# Reading a nanobody interface with a DUF4326 protein

The target was a DUF4326 domain-containing protein from Micromonospora, possibly a single domain of it: MSGSEPVVGDFAAGEGRRRRVRVQGDLYHPVVPPGAVYVGRQGFGLRRSPWANPFSLRKHDRAEALRLYRQWLVGQPALVDRARRELTGKQLACWCRVEDACHADVLAEIIG

The starting binder was a nanobody (VHH): DVQLVESGGGLVQPGGSLRLSCAASGRTDSILAMGWFRQAPGKEREFIGAINWKGGKIYYALSEKGRFTISRDNSKNTLYLQMNSLRPEDTAVYYCAAAVRDTNDEHDFDLYWGQGTLVTVSS

Here is the predicted structure of the unmutated complex.
């Protein structure tokens, strides 16, 4: 019986609700874990994802930003279809802490 | 918000030097890092290097080797890029970028961009 996995590793337990992983490394030399696709904003070492959250936490609290992200994403069927083709079976990488709600969680819910 | 204004671009001969400047204003107390990118015609925007704003440590892109030097003037919120031994392949629009923290307890940030300054290296 294996010991506890990090929260990011709950995928192996088959729960499905933790499809997100955190980018490793640092801001300047990021490392996207194998089997994951980066879904965040432009950084120094990562290109902006088509699925990045355009709603700033400077302008919105987190719940509002995520609600707006959901509306924005579902209003773009072609972008959702692309996500289903490219992201199915992949973990979604972003910089958010595991305990924080994140646009990657919304994206995972929408693409199923 | 943060505003970034680049300057110092222009036409230079191969083998020449240029120093680019980027002045930051606005919510500069929220800046995590500032850095330089460039975009050559027909290419993706390419990271050159950055400085961690609080600690002052400089990070260069893994591909960068020694011709470009990043520095800053703490008192003026100004970032510099010293470019030496310029080659025609360095012709690009050079962009200053600032990573600005969205919250106090997050790795949430946006990159804010300057308008860019054109560097042309040609005989």
């Amino acid at each position: 019986m294996s010991g506890s996995e990090p929260v990011v590793g709950d995928f192996a337990a088959g729960e499905g609700r933790r499809r997100r992983v955190r980018v490793q490394g640092d801001l300047y030399h990021p490392v996207v874990p194998p089997g994951a696709v980066y879904v965040g904003r432009q950084g120094f070492g990562l290109r902006r994802s088509p699925w990045a959250n355009p709603f700033s936490l400077r302008k919105h609290d987190r719940a509002e930003a995520l609600r707006l992200y959901r509306q924005w994403l579902v209003g773009q069927p072609a972008l959702v279809d692309r996500a289903r083709r490219e992201l199915t079976g992949k973990q979604l990488a972003c910089w958010c802490r595991v305990e924080d709600a994140c646009h990657a969680d919304v994206l995972a819910e929408i693409i199923g | 918000d943060v505003q970034l204004v680049e300057s110092g671009g222009g036409l230079v001969q191969p083998g020449g030097s240029l120093r680019l400047s980027c002045a930051a204003s606005g919510r500069t107390d929220s800046i995590l890092a500032m850095g330089w990118f460039r975009q050559a015609p027909g290419k993706e925007r390419e990271f050159i290097g950055a400085i961690n704003w609080k600690g002052g440590k400089i990070y260069y892109a893994l591909s960068e080797k020694g011709r470009f030097t990043i520095s800053r003037d703490n008192s003026k919120n100004t970032l510099y890029l010293q470019m030496n031994s310029l080659r025609p392949e360095d012709t690009a629009v050079y962009y200053c970028a600032a990573a600005v923290r969205d919250t106090n307890d997050e790795h949430d940030f946006d990159l804010y961009w300057g308008q860019g300054t054109l560097v042309t290296v040609s005989s």

Residues are numbered sequentially along each chain, without an antibody numbering scheme. Nothing was measured in a laboratory: every structure and every effect came from a prediction.

The site lay mostly in target loops. On one side, target Tyr28, His29 and Phe44 met the binder's CDR1, CDR2 and framework. On the other, CDR3 lay across a mixed surface of hydrophobic target residues (Leu27, Leu57 and Trp95) and positively charged ones (including Arg41 and Arg58). Each round mutated the working design, meaning the best variant so far, and was judged against it.

## CDR3 and CDR1 against the target loops

In round 1, the CDR3 pair H107Y/L111M was predicted to be helpful. Binder His107 had hydrogen-bonded to target Arg22 and rested on Trp95; tyrosine gave up the bond and lay against both Leu27 and Trp95. Met111 covered the same target stretch as leucine, Gln42 to Phe44, while binder Asp108 lost its salt bridge to target Arg62. Broader hydrophobic contact may have outweighed the polar losses, though neither mutation could be credited alone. Both entered the working design.

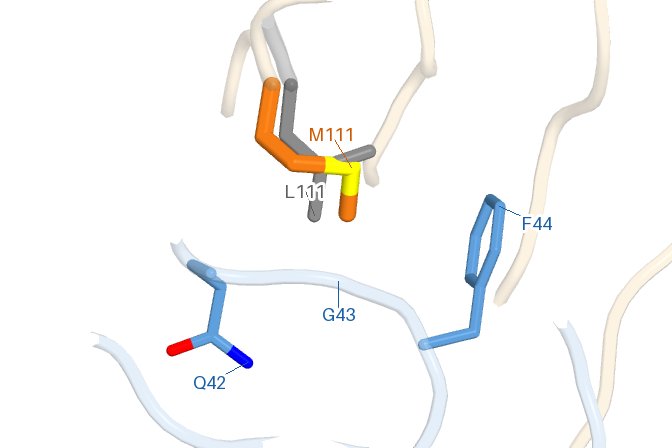
L111M beside target Gln42, Gly43 and Phe44, with the old side chain in gray, the new one in orange and target residues in blue. In every panel, a dashed line is a polar contact in that particular model; some don't hold up in repeat predictions, and the text doesn't count them.

Round 2 combined R27I/D110G, in CDR1 and CDR3, and predicted binding was unchanged. Binder Arg27 had leaned on target Arg58 despite their like charges, and Asp110 by now only grazed target Arg41. Neither replacement held a steady contact, although binder Arg101 gained a backbone hydrogen bond with Arg58. Relief of repulsion may have offset the lost packing. The pair was not kept.

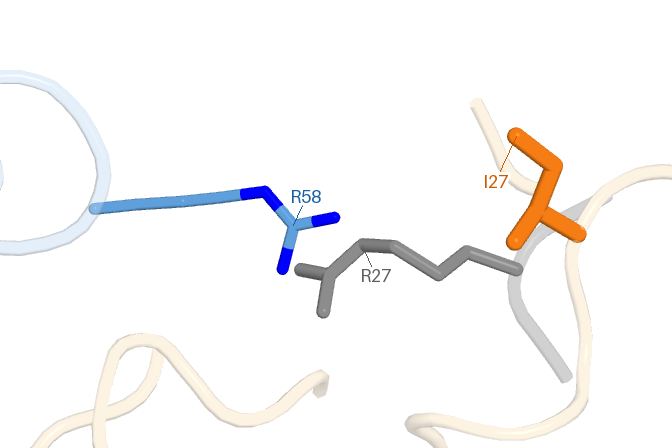
R27I shown with target Arg58.

Round 3, A33V in CDR1, came out behind in the prediction. Valine retained alanine's contacts with target Tyr28 and Phe44 and also reached Leu27, and a few other binder residues gained packing. However, binder Tyr60 and Leu62 both let go of target His29. The branched side chain perhaps shifted the way the framework sat on the target, so that extra local contact came at a cost elsewhere. Ala33 stayed.

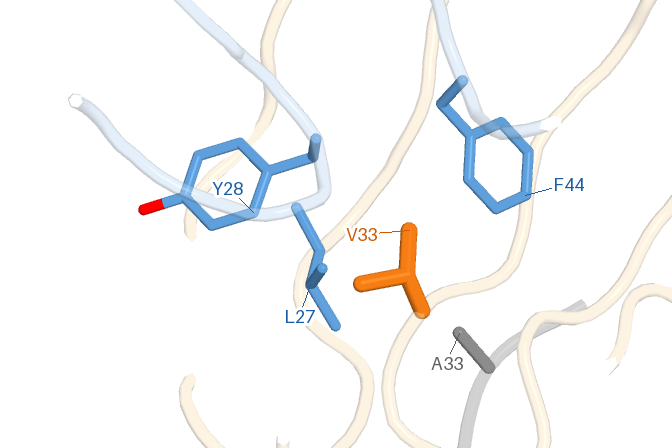
A33V among target Leu27, Tyr28 and Phe44.

With D110F in round 4, predicted binding was improved. Where the CDR3 aspartate had only brushed target Arg41, phenylalanine lay against Arg41, Pro54 and Ser56. Binder Asp102 also gained contact with target Ser56 and a hydrogen bond to the Leu57 backbone, and binder Phe47 reached target Tyr28. An arginine offers a flat charged group and an aliphatic stem, both good surfaces for an aromatic ring, which may explain why the ring outdid a poorly engaged acid. Phe110 was carried forward.

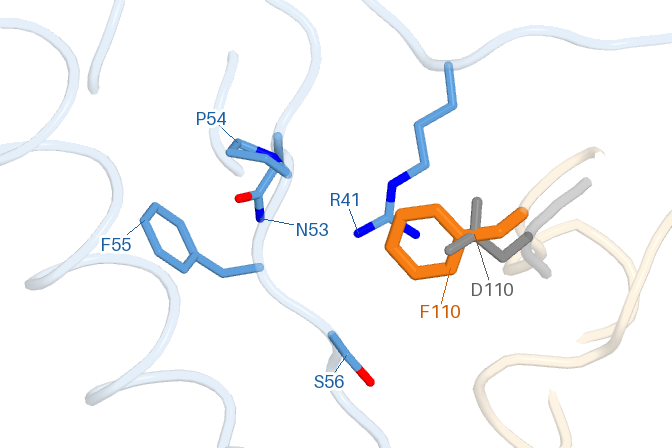
D110F with target Arg41 and the loop from Asn53 to Ser56.

## CDR2 and the CDR3 edge near target Arg97

Round 5 introduced N52I/D105R, which was predicted to be very harmful. In CDR2, isoleucine packed against target Tyr28, which Asn52 had touched only lightly in the working design. In CDR3, Asp105 had been at the fringe of target Arg97; arginine formed a salt bridge with target Asp100 but also came near the positive Arg62 and Arg97. Binder Phe110 slipped off target Pro54. Repulsion was a plausible cause, although the two mutations were not separated, and both were dropped.

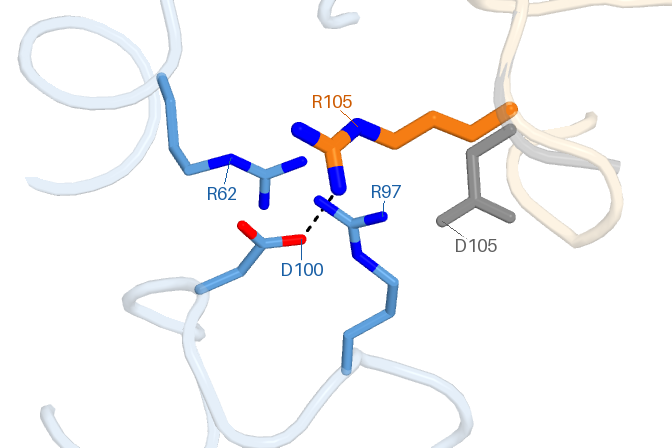
D105R with target Arg62, Arg97 and Asp100.

In round 6, D105T alone was expected to reduce affinity sharply. Threonine made no lasting target contact, and binder Phe47 and Phe110 lost their packing on target Tyr28 and Pro54, respectively. The faint contact between Asp105 and target Arg97 hardly explained so large an effect. Since both substitutions at this position removed a negative charge, the aspartate may have complemented the basic surroundings or supported the shape of CDR3. It was retained.

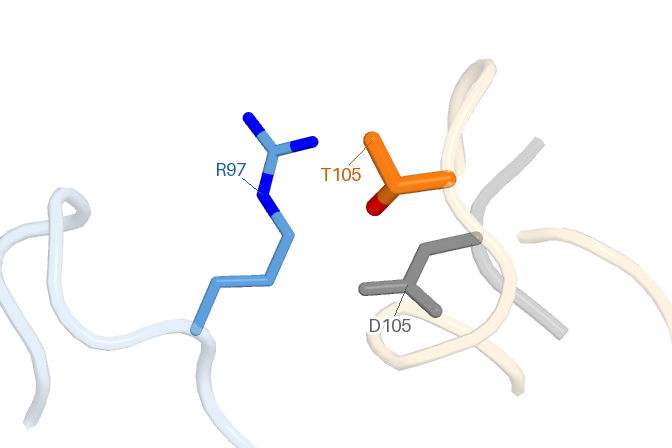
D105T shown with target Arg97.

## The base of CDR3 beside target Phe44

Round 7, N52F/A99I, was predicted to destabilize the complex. Binder Phe52 packed against target Tyr28 and made a backbone hydrogen bond with it, while Ile99 added target Gly43 to alanine's contact with Phe44. CDR3 also gained polar links to target Arg41 and Arg58. Yet binder Phe47 left Tyr28, and Tyr60 and Leu62 parted from target His29. As in round 3, added bulk may have unseated the framework, though either mutation could have been responsible. Neither was kept.

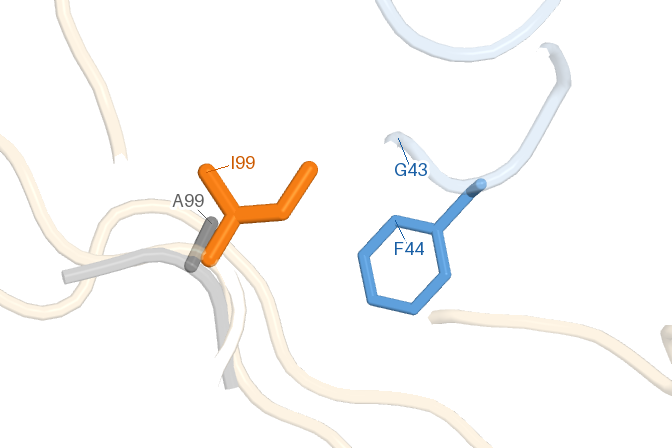
A99I next to target Gly43 and Phe44.

Round 8, A99L, came out ahead in the prediction. Alanine had reached only target Phe44, whereas leucine spanned Phe44 and Leu27, probably filling space between these hydrophobic side chains. Further along the loop, binder Asp102 moved its salt bridge from target Arg41 to Arg58 and its packing from Leu57 to Arg58. The gain came even though binder Phe47 lost target Tyr28 and binder Asp105 approached the like charge of target Asp100. Leu99 joined the working design.

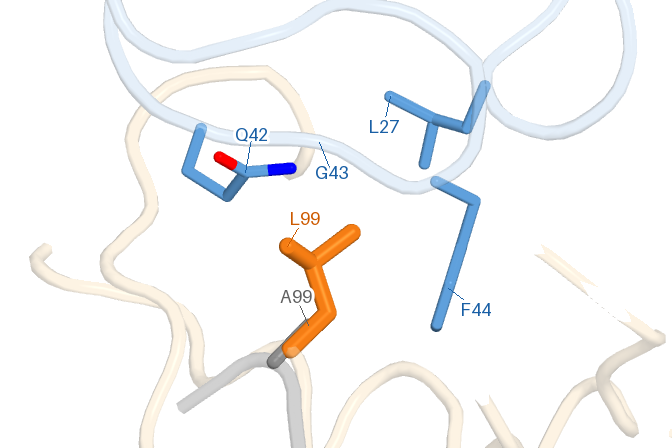
A99L with target Leu27, Gln42, Gly43 and Phe44.

## The middle of CDR3 along target Leu57

For E106D/D108L in round 9, predicted binding was reduced. Shortening binder Glu106 removed a marginal contact with target Leu27. Binder Asp108 had formed a salt bridge with target Arg41 and rested on Leu57, while leucine touched Cys96 instead. Binder Asp102 swung its salt bridge back from Arg58 to Arg41, and Tyr107 lost target Leu27. Removing an acid from beside an arginine seemed the likelier cost, but that was not isolated. The working design stood.

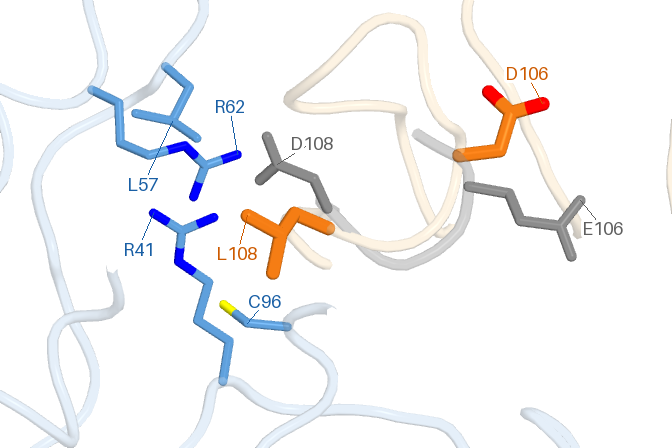
D108L and E106D with target Arg41, Leu57, Arg62 and Cys96.

The round 10 mutation, T103E, was predicted to destabilize the complex severely. Threonine had sat against target Leu57, and glutamate found no steady partner. Binder Asp102 lost both its hydrogen bond to the Leu57 backbone and its salt bridge to target Arg58. New links from binder Asp105 to target Arg62 and from Asp108 to the Leu57 backbone evidently did not compensate. Even on a basic surface, an added acid apparently needed a suitable position, and Thr103 remained.

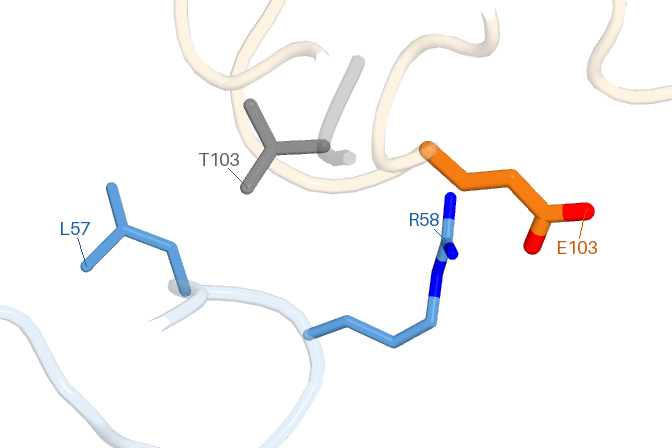
T103E beside target Leu57 and Arg58.

## Around target Tyr28 and Phe44

Round 11, G35F in CDR1, came out far behind in the prediction. Glycine had been just within reach of target Phe44. The variant could not be placed on the target with confidence, so its contacts were unknown. A large ring may simply have had no room where there had been no side chain. Gly35 was kept.

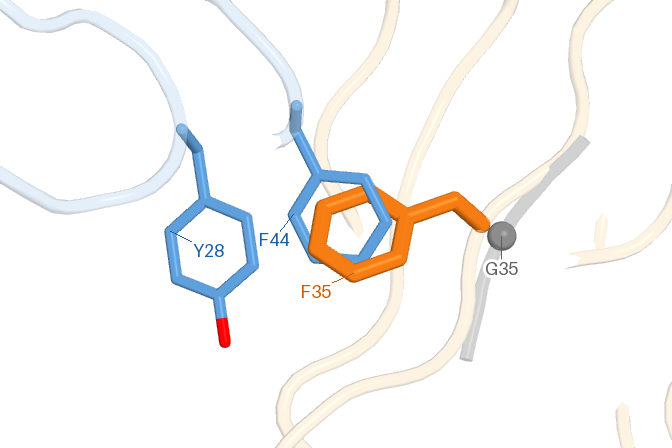
G35F, overlaid on the earlier design's pose, with target Tyr28 and Phe44.

In round 12, Y59W/F110I was predicted to be harmful. In CDR2, tryptophan preserved tyrosine's packing on target Tyr28 and His29, adding Phe44 and a hydrogen bond to the Tyr28 backbone. Meanwhile binder Ala50 lost Tyr28, and Tyr60 and Leu62 again lost His29. In CDR3, Ile110 held target Arg41 but lacked phenylalanine's reach to Ser56. Either crowding at position 59 or reduced coverage at 110 could have mattered, and the pair was set aside.

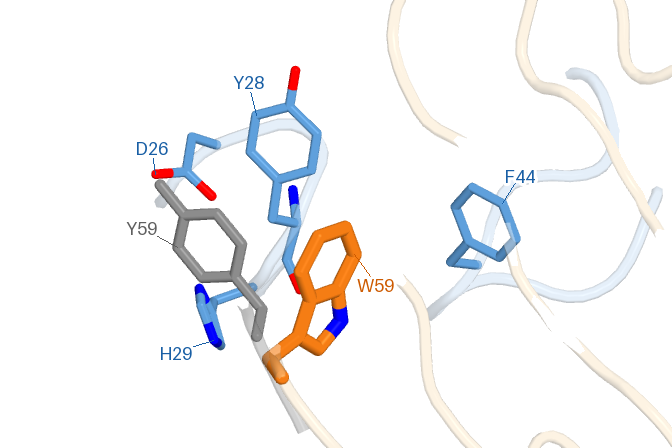
Y59W with target Asp26, Tyr28, His29 and Phe44.

With L99Y in round 13, predicted binding was greatly reduced. Tyrosine touched target Leu27 and Phe44, as leucine had, and Gly43 as well. However, binder Asp102 lost its hold on target Ser56 and the Leu57 backbone. The space at position 99 seemed to suit something larger than alanine, but a rigid ring with a polar tip may have displaced the loop. The working design kept leucine.

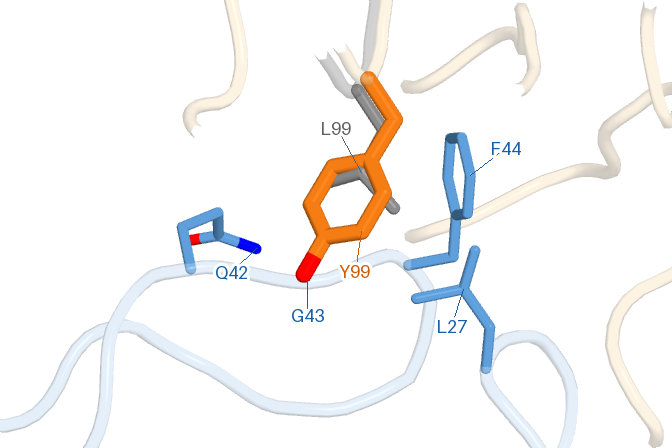
L99Y with target Leu27, Gln42, Gly43 and Phe44.

## The target's Arg41 and Ser56 surface, and the CDR2 rim

Round 14 made the CDR3 mutation D102L, which was expected to reduce affinity. Aspartate had hydrogen-bonded to target Ser56 and the backbone of Leu57 and Arg58, and had formed a salt bridge with Arg58. Leucine, whose side chain can do neither, merely skimmed Arg41, Ser56 and Arg58. Binder Phe110 and Arg27 also lost their packing, suggesting that this polar network helped position other residues. Asp102 stayed.

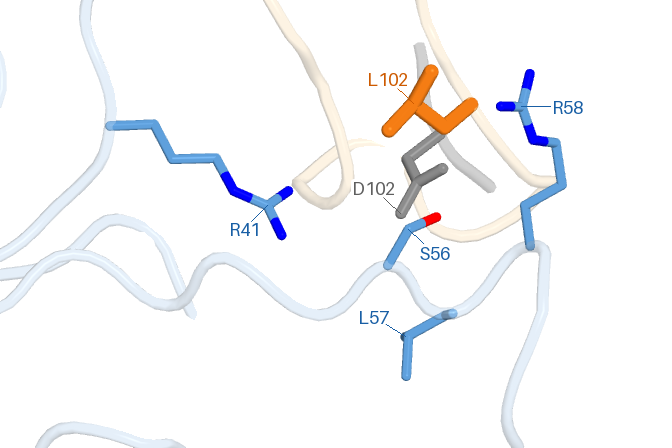
D102L with target Arg41, Ser56, Leu57 and Arg58.

In round 15, K57S in CDR2 was predicted to be harmless, with no gain either. Neither lysine nor serine made steady contact with the target, which probably explained why size and charge mattered so little here. The mutation was not adopted.

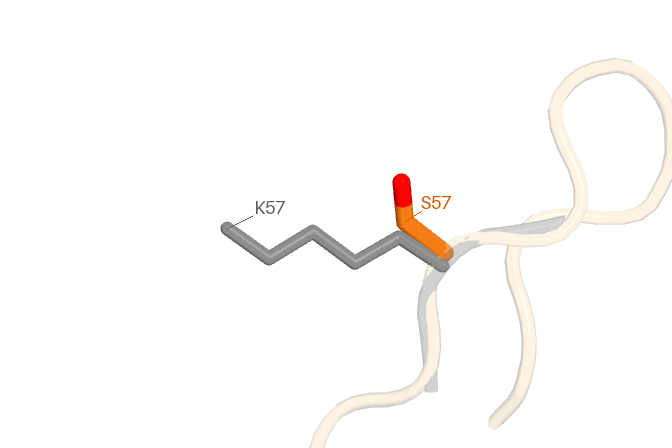
K57S, with no target residue near enough to be drawn.

Round 16 paired M34V/F110Y and came out far behind in the prediction. Binder position 34, in CDR1, only grazed target Phe44 before and after. Tyr110 kept the ring's packing and added hydrogen bonds to target Arg41 and the Ser56 backbone. Binder Thr103 and Asp105 gained contacts, but Asp102 lost those with target Ser56 and the Leu57 backbone, and binder Arg27 left target Arg58. The hydroxyl may have competed with Asp102, or valine may have disturbed the nanobody's core. Both were discarded.

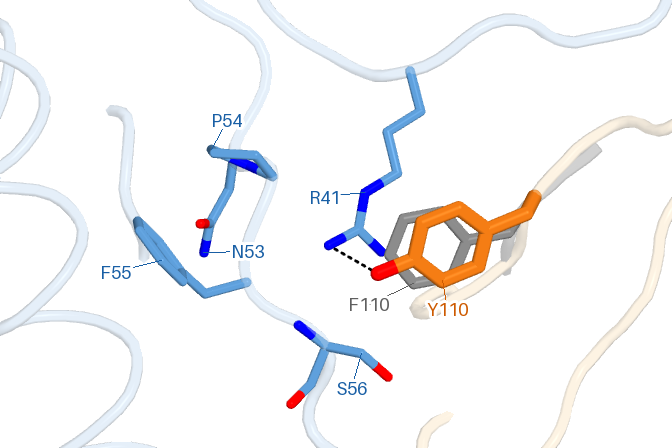
F110Y with target Arg41 and residues Asn53 to Ser56.

Round 17, the reversion F110D, was predicted to destabilize the complex. The ring's packing on target Arg41 and Ser56 gave way to glancing contacts with Arg41 and Arg48. Binder Asp102 gained a salt bridge to Arg41 but lost its Ser56 packing and its hydrogen bonds to the target backbone. This agreed with round 4 and suggested that Phe110, which was retained, helped seat Asp102.

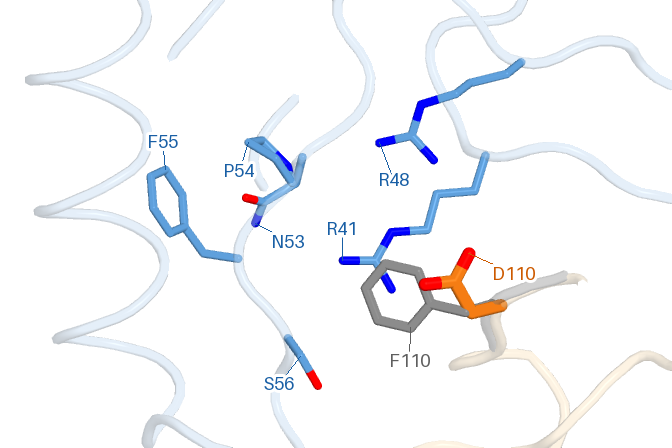
F110D with target Arg41, Arg48 and residues Asn53 to Ser56.

In round 18, F110L was expected to reduce affinity. Leucine still lay against target Arg41 but missed Ser56, and binder Asp102 traded its salt bridge with target Arg58 for one with Arg41. Hydrophobic character alone therefore seemed insufficient, and the flat shape and reach of phenylalanine probably counted. The working design was left as it was.

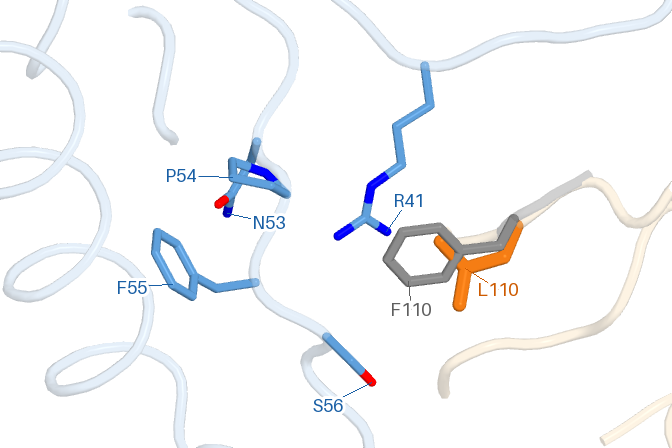
F110L beside target Arg41 and the loop from Asn53 to Ser56.

## The whole interface

The best design in the series carried A99L/H107Y/D110F/L111M, all in CDR3. It came out far ahead of the start in the prediction, with a confidently modelled interface.

Its sequence was: DVQLVESGGGLVQPGGSLRLSCAASGRTDSILAMGWFRQAPGKEREFIGAINWKGGKIYYALSEKGRFTISRDNSKNTLYLQMNSLRPEDTAVYYCAALVRDTNDEYDFFMYWGQGTLVTVSS

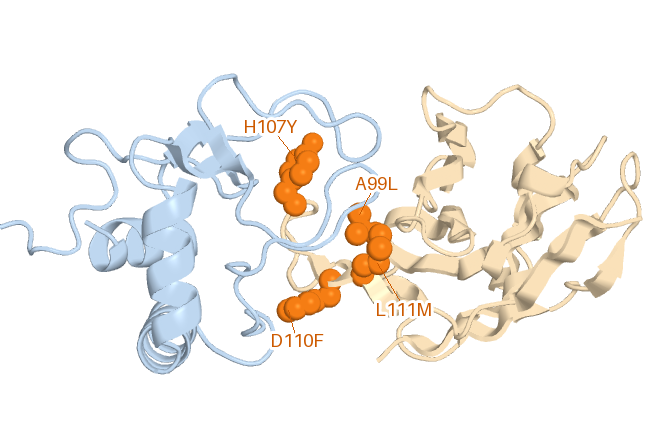
The final complex, with the target in pale blue, the binder in pale orange and the side chains that differ from the start as orange spheres.

The predictions favored a binder that covered the target's hydrophobic residues with side chains of matching size. Position 99 did best with leucine, between target Leu27 and Phe44, and position 110 with phenylalanine, against target Arg41 and Ser56. Binder Tyr107, on target Leu27 and Trp95, and Met111, along Gln42 to Phe44, were favored as a pair.

They also favored keeping the polar residues of CDR3: Asp102 for the target loop from Ser56 to Arg58, the compact Thr103 against target Leu57, and Asp105, whose role the contacts left unclear. Binder Asp108, opposite target Arg41, probably belonged in this group too.

Near target Tyr28 and Phe44, the predictions preferred small residues at binder positions 33 and 35, and every variant that detached binder Tyr60 and Leu62 from target His29 fell behind. The changes to avoid were added bulk in that region, tyrosine at 99, glutamate at 103, and removal of the acids at 102 or 105. Throughout, a new contact had to be weighed against what the rest of the modelled interface gave up.